Designing a minibinder for a SnoaL-like domain

This site on a SnoaL-like domain-containing protein from Pseudomonadota mixes aromatic and aliphatic side chains with polar and positively charged ones. A binder has to shield the greasy surface from water without stranding the polar groups beside it.

Target sequence: MSYSPCPSTEEAVTRIIVFFEQLTPGDVAAIDRFYAPQARFKDPFNEVQGVAPIQQIFSHMFVALHEPRFVVTGRVVQGAQCFLTWDFVFRFRNFQQGRTQTVRGVSHLVLDAQGLITLHRDYWDAAEELYEKLPVVGWLMRWLKKRASS

Starting minibinder, 84 residues: GEKEEAKELLKFIMGNYALEKGEDYKEVHDYIDNTDIFDELYKEFKKLSDEQIDKIIDEVVEEEGSLTAIEVLELFLEKFKKAN

Folding the sequences together gives this model.
């Protein structure tokens, strides 16, 4: 059996960007090719560890949103880590005439020696990016914010 | 319109809440789609002041502990109705 050579961090980041930008519902089953088995994931909603819960976060994204896609707009790579800036573009489901939504954010990724993600943290201001677009449910965002700070 | 988008945002937020607690997000999505919970929440919260809503949020944060996503929605509705 042959083994794969260890990629440089830049090569691994490029591969990860391609995966994120081309992600389809079918690709969610293959995220173990990009995440270490005990990878930690954090965003404004979730803090989980392990590939299975991370898969569920991505699966839920495709169930809850219409045509979600990431557009990576920049990268900063240093050592075994990177910061990716992106636009997350989607529509809410069940709207033929629905408005395209854009949420801007940053992913902090830390990679192991094999180029797999061991830490993935998304930074975006949920109140700023979502609340400004849909203010009617502001109490949900306030609840999430208070839960996070307690 | 805005109401329909708010319902989809509720589903997105509560689905993520369910995942964080290790629950099946499909169950809370189905509950929201197949019951009047969203319409009732929408009707009741609009009658409340920001201060009343903030107080209710503080109470839910204290009480939500081991509640499921569905039970949290029901708790919010109960508290919204009680405040009105």
């Amino acid at each position: 059996m042959s083994y794969s050579p260890c990629p440089s961090t830049e090569e691994a980041v490029t591969r990860i960007i391609v995966f994120f930008e081309q992600l389809t519902p079918g690709d969610v089953a293959a995220i173990d090719r990009f995440y270490a088995p005990q990878a930690r994931f954090k965003d404004p909603f979730n803090e989980v560890q392990g590939v299975a819960p991370i898969q569920q976060i991505f699966s839920h994204m495709f169930v809850a949103l219409h045509e979600p896609r990431f557009v990576v707009t920049g990268r900063v790579v240093q050592g075994a880590q990177c910061f990716l800036t992106w636009d997350f573009v989607f529509r809410f489901r069940n709207f033929q005439q629905g408005r395209t939504q854009t949420v801007r954010g940053v992913s902090h990724l830390v990679l192991d020696a094999q180029g797999l993600i061991t830490l993935h943290r998304d930074y975006w201001d949920a109140a700023e990016e979502l609340y400004e677009k849909l203010p009617v449910v502001g109490w949900l965002m306030r609840w999430l914010k208070k839960r996070a700070s307690s | 319109g805005e109401k329909e988008e708010a319902k989809e945002l509720l589903k997105f937020i509560m689905g993520n809440y369910a995942l964080e607690k290790g629950e099946d997000y499909k169950e809370v999505h189905d509950y929201i789609d197949n019951t009047d919970i969203f319409d009732e929440l929408y009707k009741e919260f609009k009658k409340l002041s920001d201060e009343q809503i903030d107080k209710i949020i503080d109470e839910v944060v204290e009480e939500e502990g081991s509640l499921t996503a569905i039970e949290v929605l029901e708790l919010f509705l109960e508290k919204f109705k009680k405040a009105n």

All structures and outcomes here come from computational predictions of the interface, not from measurements.

Initially, binder helix 1 runs past target Phe45, Phe92 and Leu140, helix 2 meets target His60, and helices 3 to 5 gather around target Trp139 and Trp143. Replacements are always in the binder, and each round builds on the running best, at first the starting design.

Round 1 tries Phe12Tyr/Phe45Tyr/Ile53Met, and predicted binding is essentially unchanged. Both tyrosines keep their predecessors' partners, including target His60 for position 12 and Trp139 for position 45, suggesting room for the hydroxyls. Met53 settles against target Trp139 and Arg142. Ties like this are not carried forward.

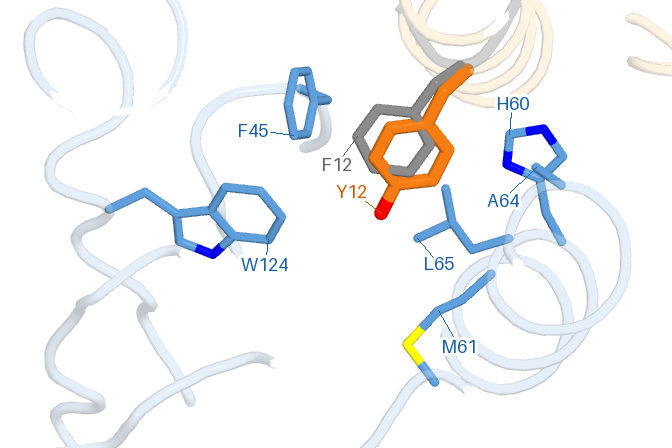
Phe12Tyr, with the old side chain gray, the new one orange, and target residues including Phe45, His60 and Trp124 blue. These views use one predicted model apiece and draw its polar contacts as dashes; only those that persist from model to model count as bonds in the text.

In round 2, Glu2Arg/Phe76Ile underperforms in silico. Arg2 hydrogen bonds to the backbone of target Lys133 but brings its positive charge near Arg99. In helix 5, Ile76 keeps target Trp139 and loses Trp143. Either repulsion or poorer aromatic packing could be responsible.

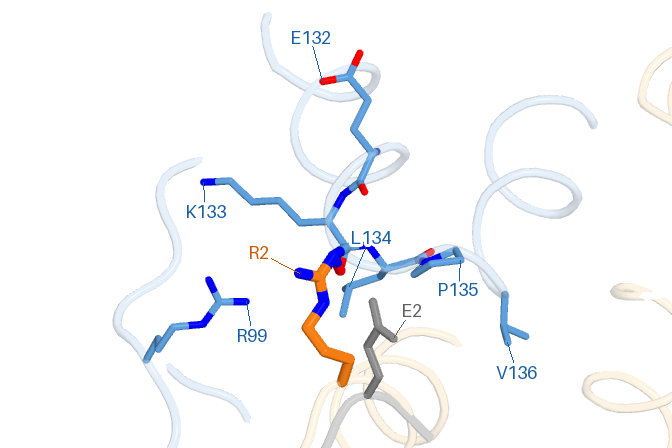
Glu2Arg with target Arg99, Lys133 and Val136.

Round 3, Tyr17Glu/Phe45Val, is predicted to be harmless. Glu17 stays against target Trp143 and exchanges packing on Arg147 for a salt bridge, plausibly an even trade. In helix 3, the smaller Val45 gives up target Val136 but still reaches Trp139.

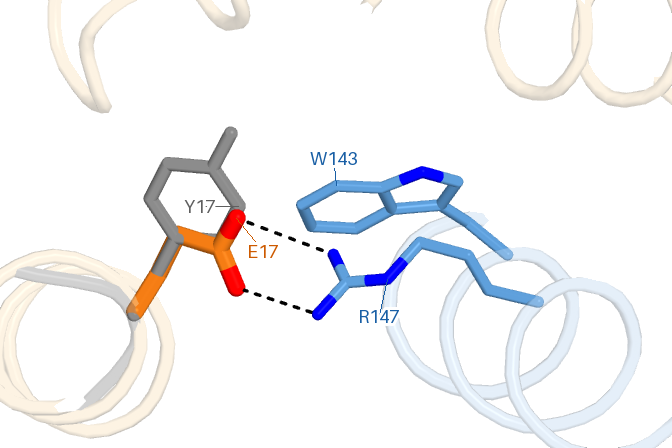
Tyr17Glu with target Trp143 and Arg147.

With Glu20Leu/Ile57Ala/Phe76Tyr in round 4, predicted binding is greatly reduced. The binder cannot be placed reliably, so only the old contacts offer clues. Leucine lacks the carboxylate of Glu20, a residue that hydrogen bonds to the target Glu47 backbone, and the other replacements alter side chains covering target Trp139 and Trp143.

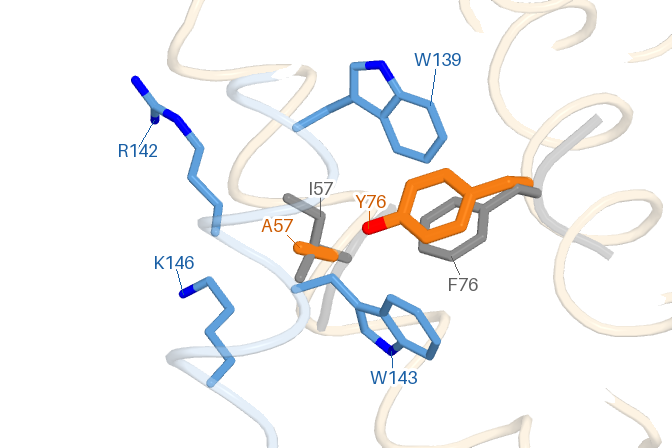
Ile57Ala/Phe76Tyr with target Trp139, Arg142, Trp143 and Lys146.

Round 5 brings Glu4Phe/Asp54Tyr, which is predicted to be harmful. Position 4 shifts from target Phe95 to Arg93 and Asn94, while Tyr54 rests against target Arg142 where aspartate forms a salt bridge. The new packing may not repay the lost charge pair.

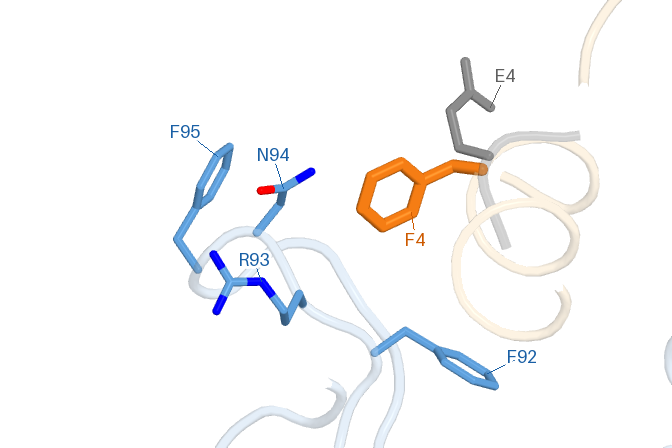
Glu4Phe with target Phe92, Arg93, Asn94 and Phe95.

Ile13Met/Ile57Tyr, in round 6, underperforms badly in silico and yields no trustworthy complex. In the running best, Ile13 touches target Leu140 and Leu144, and binder Ile57 lies along the target helix from Trp139 to Lys146. Longer or bulkier side chains might fit poorly there.

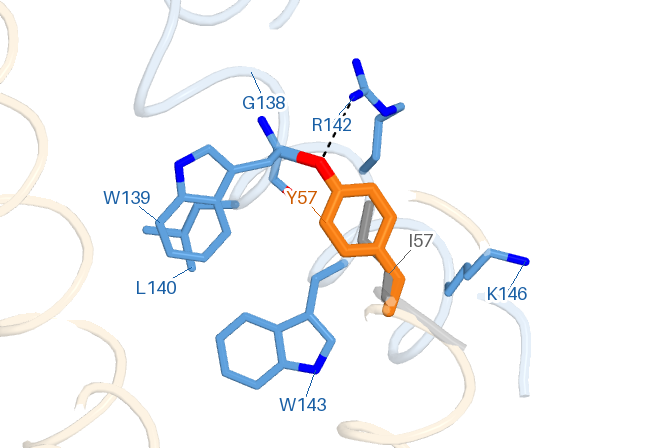
Ile57Tyr with target Trp139, Arg142, Trp143 and Lys146.

Round 7 tests Tyr42Met/Asp58Trp/Phe76Val, and predicted binding is reduced. This removes rings facing target Val136, Trp139 and Trp143, along with the acid paired to target Lys146. Any of these losses could matter, but the new arrangement is too uncertain to interpret.

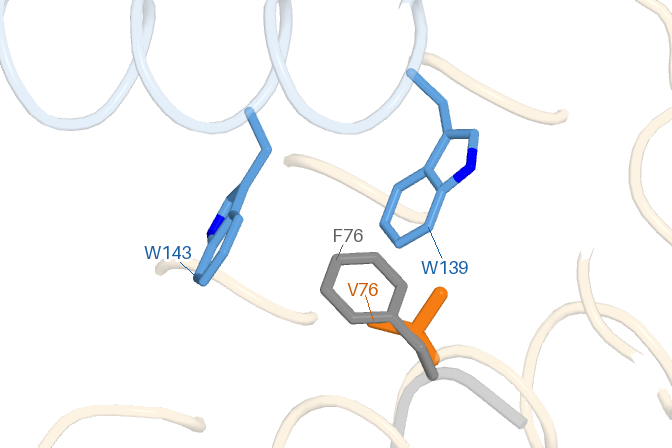
Phe76Val with target Trp139 and Trp143.

In round 8, Glu5Asp/Ile57Ser leaves predicted binding about the same. The shorter Asp5 loses target Phe95 and the Arg99 salt bridge, while Ser57 keeps only target Trp143 and Lys146. Binder Asp54 also releases target Arg142, but binder Asp50 and Ile53 engage it, perhaps compensating. Evidently position 57 can do without isoleucine here.

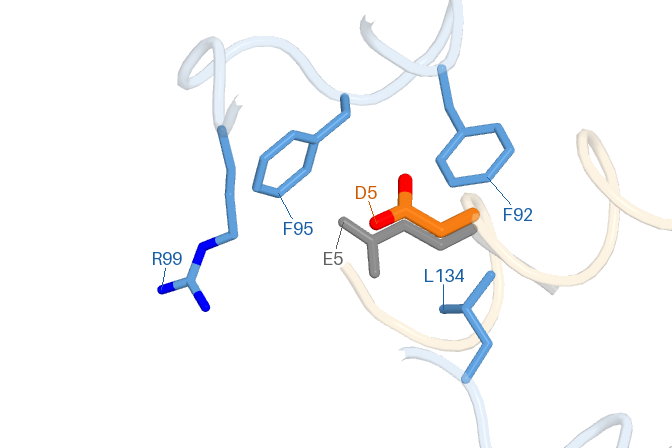
Glu5Asp with target Phe92, Phe95, Arg99 and Leu134.

Round 9, Asn16Leu/Glu20Arg, is predicted to be harmful, with no dependable placement of the binder. The original residues hydrogen bond to target Asn46 and the Glu47 backbone. Leucine's side chain cannot do this and arginine reverses the charge, so a polar mismatch along this strand is plausible.

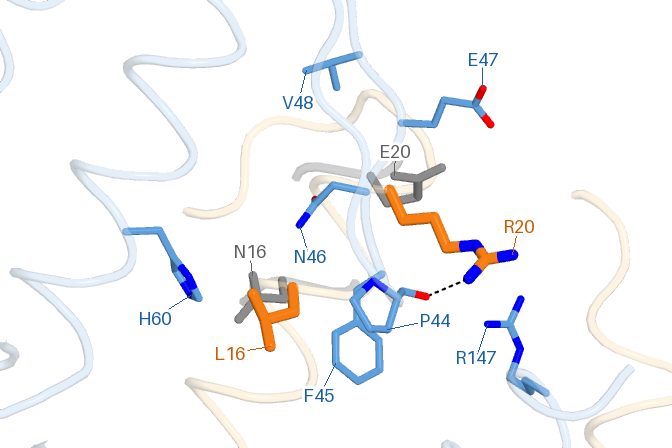
Asn16Leu/Glu20Arg with target Phe45, Asn46, Glu47 and Arg147.

Round 10 tries Leu9Phe/Leu19Ile, and predicted binding is improved. Phe9 keeps target Phe92 and Val137 and trades Leu134 for Leu140 and Met141, suggesting that the ring fills this hydrophobic patch better. Ile19 retains target Gln56, Ile57 and His60, while binder Asn16 loses its hydrogen bond to target Asn46. Neither replacement is tested alone, and both enter the running best.

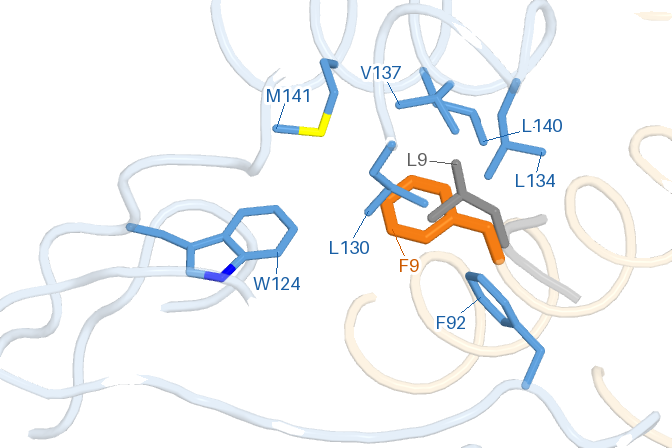
Leu9Phe with target Phe92, Val137, Leu140 and Met141.

Glu2Gly/Phe38Leu/Phe80Tyr underperforms in silico in round 11. Position 2 only grazes the target, position 38 has no lasting contact, and Tyr80 still meets target Trp139, so the direct contacts explain little. Indirect losses may matter: binder Glu5 parts from target Arg99, and binder Phe45 from target Val136.

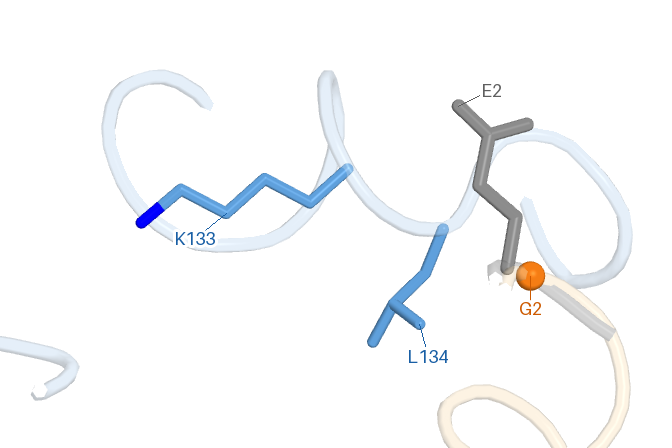
Glu2Gly with target Lys133 and Leu134.

Round 12 brings Tyr25Trp/Phe45Ser/Asp50Glu, which is predicted to be helpful. In helix 2, Trp25 offers a broader ring to the same target residues, His60 and Val63. Ser45 loses target Val136 but adds a hydrogen bond to Trp139, and Glu50 preserves a salt bridge to target Arg142. The larger ring or the new bond may contribute, and all three replacements carry forward.

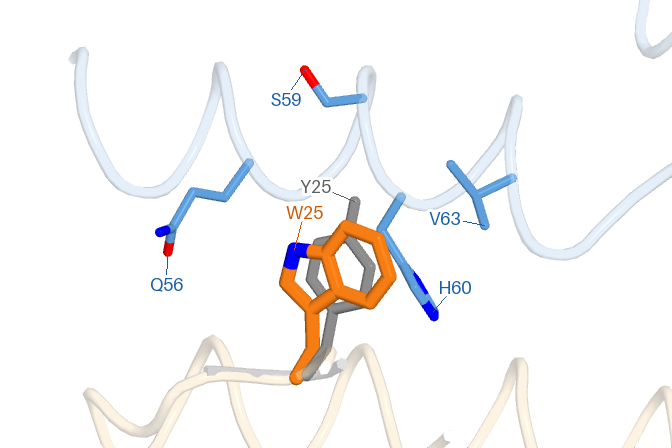
Tyr25Trp with target Gln56, His60 and Val63.

In round 13, Tyr17Val/Glu20Asp/Glu64Tyr outperforms the running best in silico and takes its place. Val17 keeps target Trp143 but withdraws from Leu144 and Arg147. From helix 4, Tyr64 lies against target Trp143 and Arg147, hydrogen bonding to the arginine in place of a salt bridge. Asp20 retains its own bridge to target Arg147 and adds a backbone hydrogen bond with Asn46. Binder Phe12 also gains target Phe45 and Trp124, so helix 1 may be better seated.

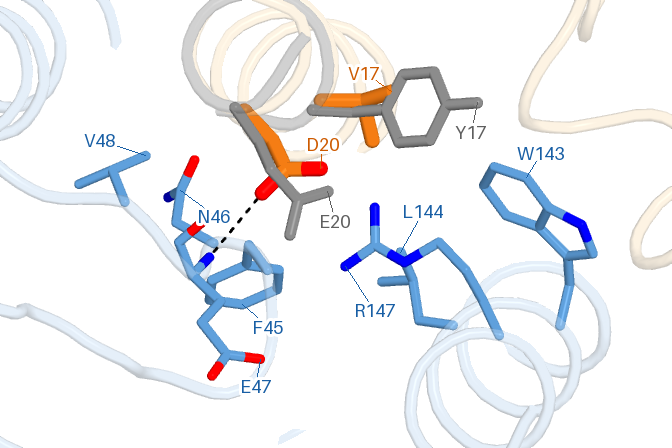
Tyr17Val/Glu20Asp with target Asn46, Glu47, Trp143 and Arg147.

Round 14 tests Ala6Arg/Tyr42Leu, and predicted binding is sharply reduced. Arg6 keeps target Pro135 and adds Val137, while Leu42 keeps target Val136 but loses Pro135. Such modest changes hardly explain the drop, though placing a charge against this nonpolar stretch could be costly.

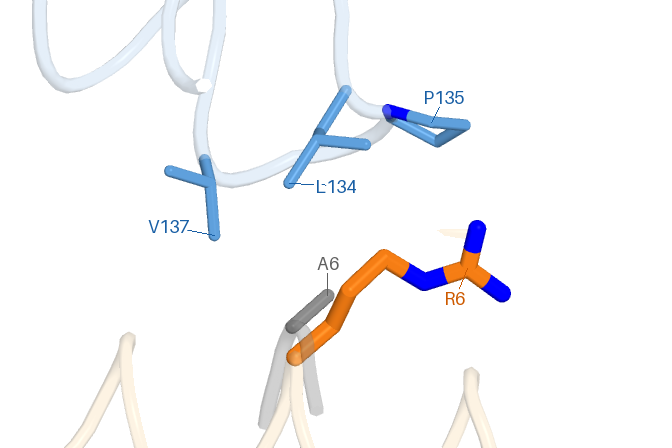
Ala6Arg with target Leu134, Pro135 and Val137.

Glu8Asp/Met14Phe, in round 15, is predicted to be harmless. Asp8 adds a hydrogen bond to the target Arg93 backbone, and Phe14 reaches target Trp143 as well as Leu140. Binder Ile13 loses target Met141, possibly offsetting those gains, and the running best stands.

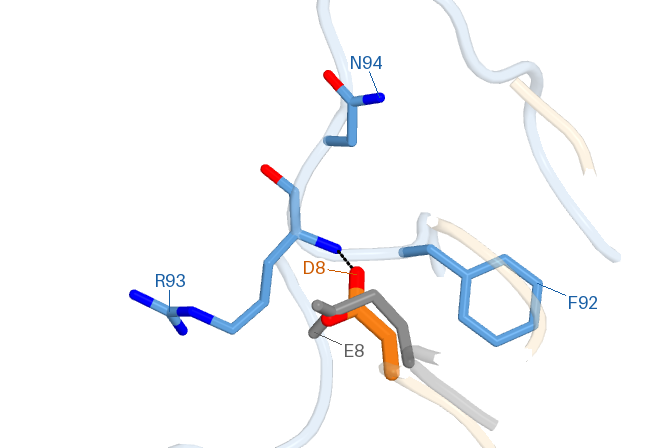
Glu8Asp with target Phe92, Arg93 and Asn94.

Round 16, Phe12Tyr/Leu41Ala, underperforms in silico. Tyr12 trades target Trp124 for His60, and Ala41 scarcely reaches target Trp139, which leucine covers. Round 1 tolerates Tyr12, casting suspicion on Ala41, although the surroundings of position 12 have since changed.

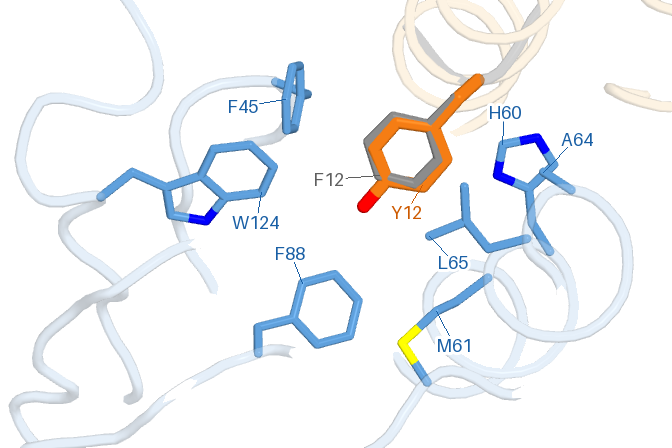
Phe12Tyr with target Phe45, His60, Leu65 and Trp124.

With Asp20Glu/Trp25Tyr/Tyr64Glu in round 17, predicted binding is greatly reduced. Restoring these starting residues removes their hydrogen bonds to target Asn46 and Gln56 and the ring against Arg147, and binder Phe12 slips off target Trp124. Glu64 regains its salt bridge, apparently without making up the difference. This supports Asp20, Trp25 and Tyr64 as a group.

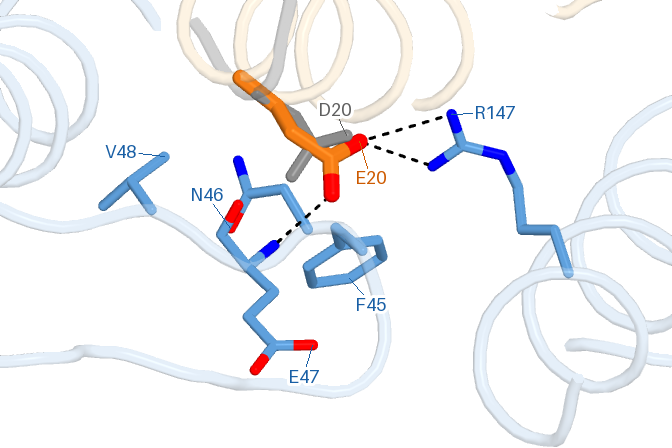
Asp20Glu with target Asn46, Glu47, Val48 and Arg147.

In round 18, Leu41Glu/Val61Asn is predicted to be harmful. Glu41 abandons target Trp139, while Asn61 swaps packing against target Lys146 and Arg147 for a hydrogen bond to Trp143. Nonpolar side chains probably suit the tryptophan ring and the hydrocarbon stems of those basic residues better.

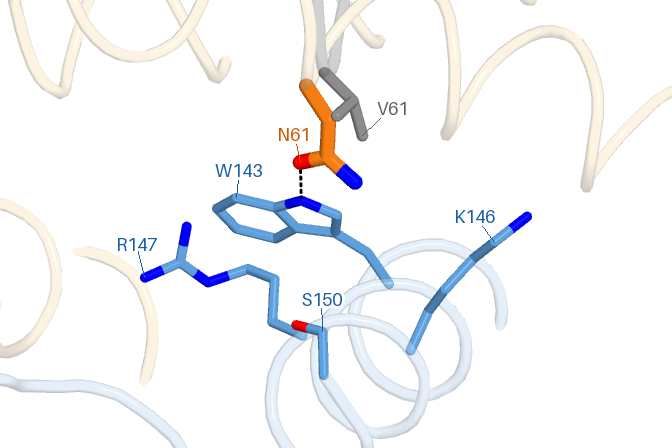
Val61Asn with target Trp143, Lys146 and Arg147.

Round 19 tries Ala6Ile/Phe9Tyr/Phe76Ala, which underperforms by a wide margin in silico. Ile6 moves from target Pro135 to Leu134, Val136 and Val137. Tyr9 hydrogen bonds to target Gln101 and meets Leu130, but leaves Tyr131, Leu134 and Val137. Ala76 reaches neither target Trp139 nor Trp143. Disrupted hydrophobic packing in both regions is a likely cause.

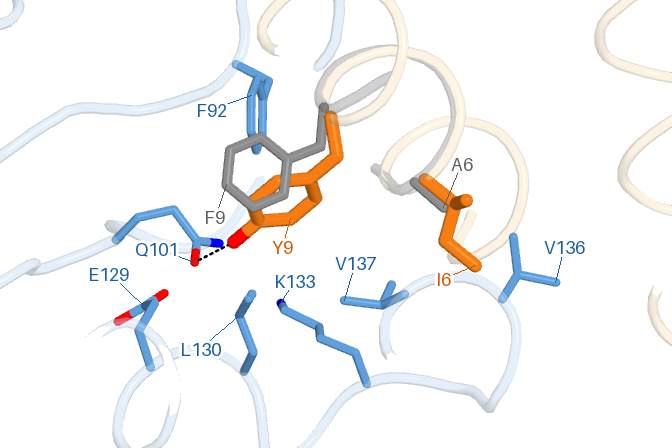
Ala6Ile/Phe9Tyr with target Phe92, Gln101, Leu130 and Val137.

The overall best is the round 13 design, which far outperforms the start in silico and has a confidently predicted interface. It carries Leu9Phe/Tyr17Val/Leu19Ile/Glu20Asp/Tyr25Trp/Phe45Ser/Asp50Glu/Glu64Tyr.

Final sequence: GEKEEAKEFLKFIMGNVAIDKGEDWKEVHDYIDNTDIFDELYKESKKLSEEQIDKIIDEVVEEYGSLTAIEVLELFLEKFKKAN

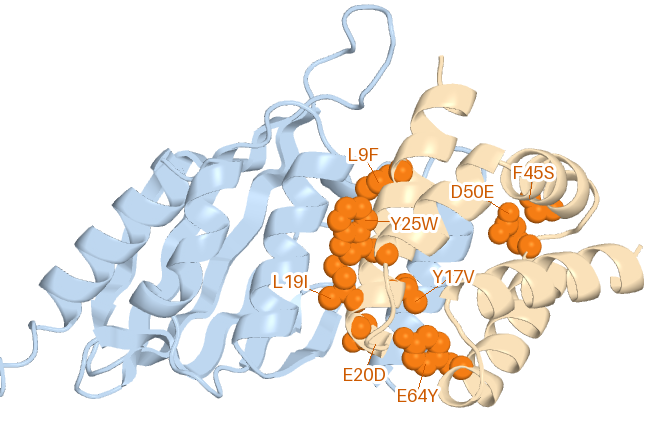
The final complex, with the target pale blue, the binder pale orange, and side chains that differ from the start as orange spheres.

Because replacements always come in groups, the preference at any single position is an inference. Along binder helix 1, the predictions favor a hydrophobic face: Phe9 against target Phe92 and Val137, Phe12 against target Phe45 and Trp124, and Ile13 against target Leu140 and Leu144. Further along, they favor polar Asn16 and acidic Asp20 at the target's Asn46 strand, with Ile19 and a broad Trp25 ring over target His60.

Around target Trp139 and Trp143, they favor nonpolar or aromatic cover from binder Leu41, Tyr64 and Phe76, with Val61 alongside. Acids at binder positions 5, 50, 54 and 58 pair with target Arg99, Arg142 and Lys146, though not every bridge appears necessary. Binder positions 17 and 45 accept varied chemistry. The predictions argue against replacing binder Phe76, shrinking or charging Leu41, enlarging Ala6, or putting arginine at positions 2 and 20, where the target already presents positive charge.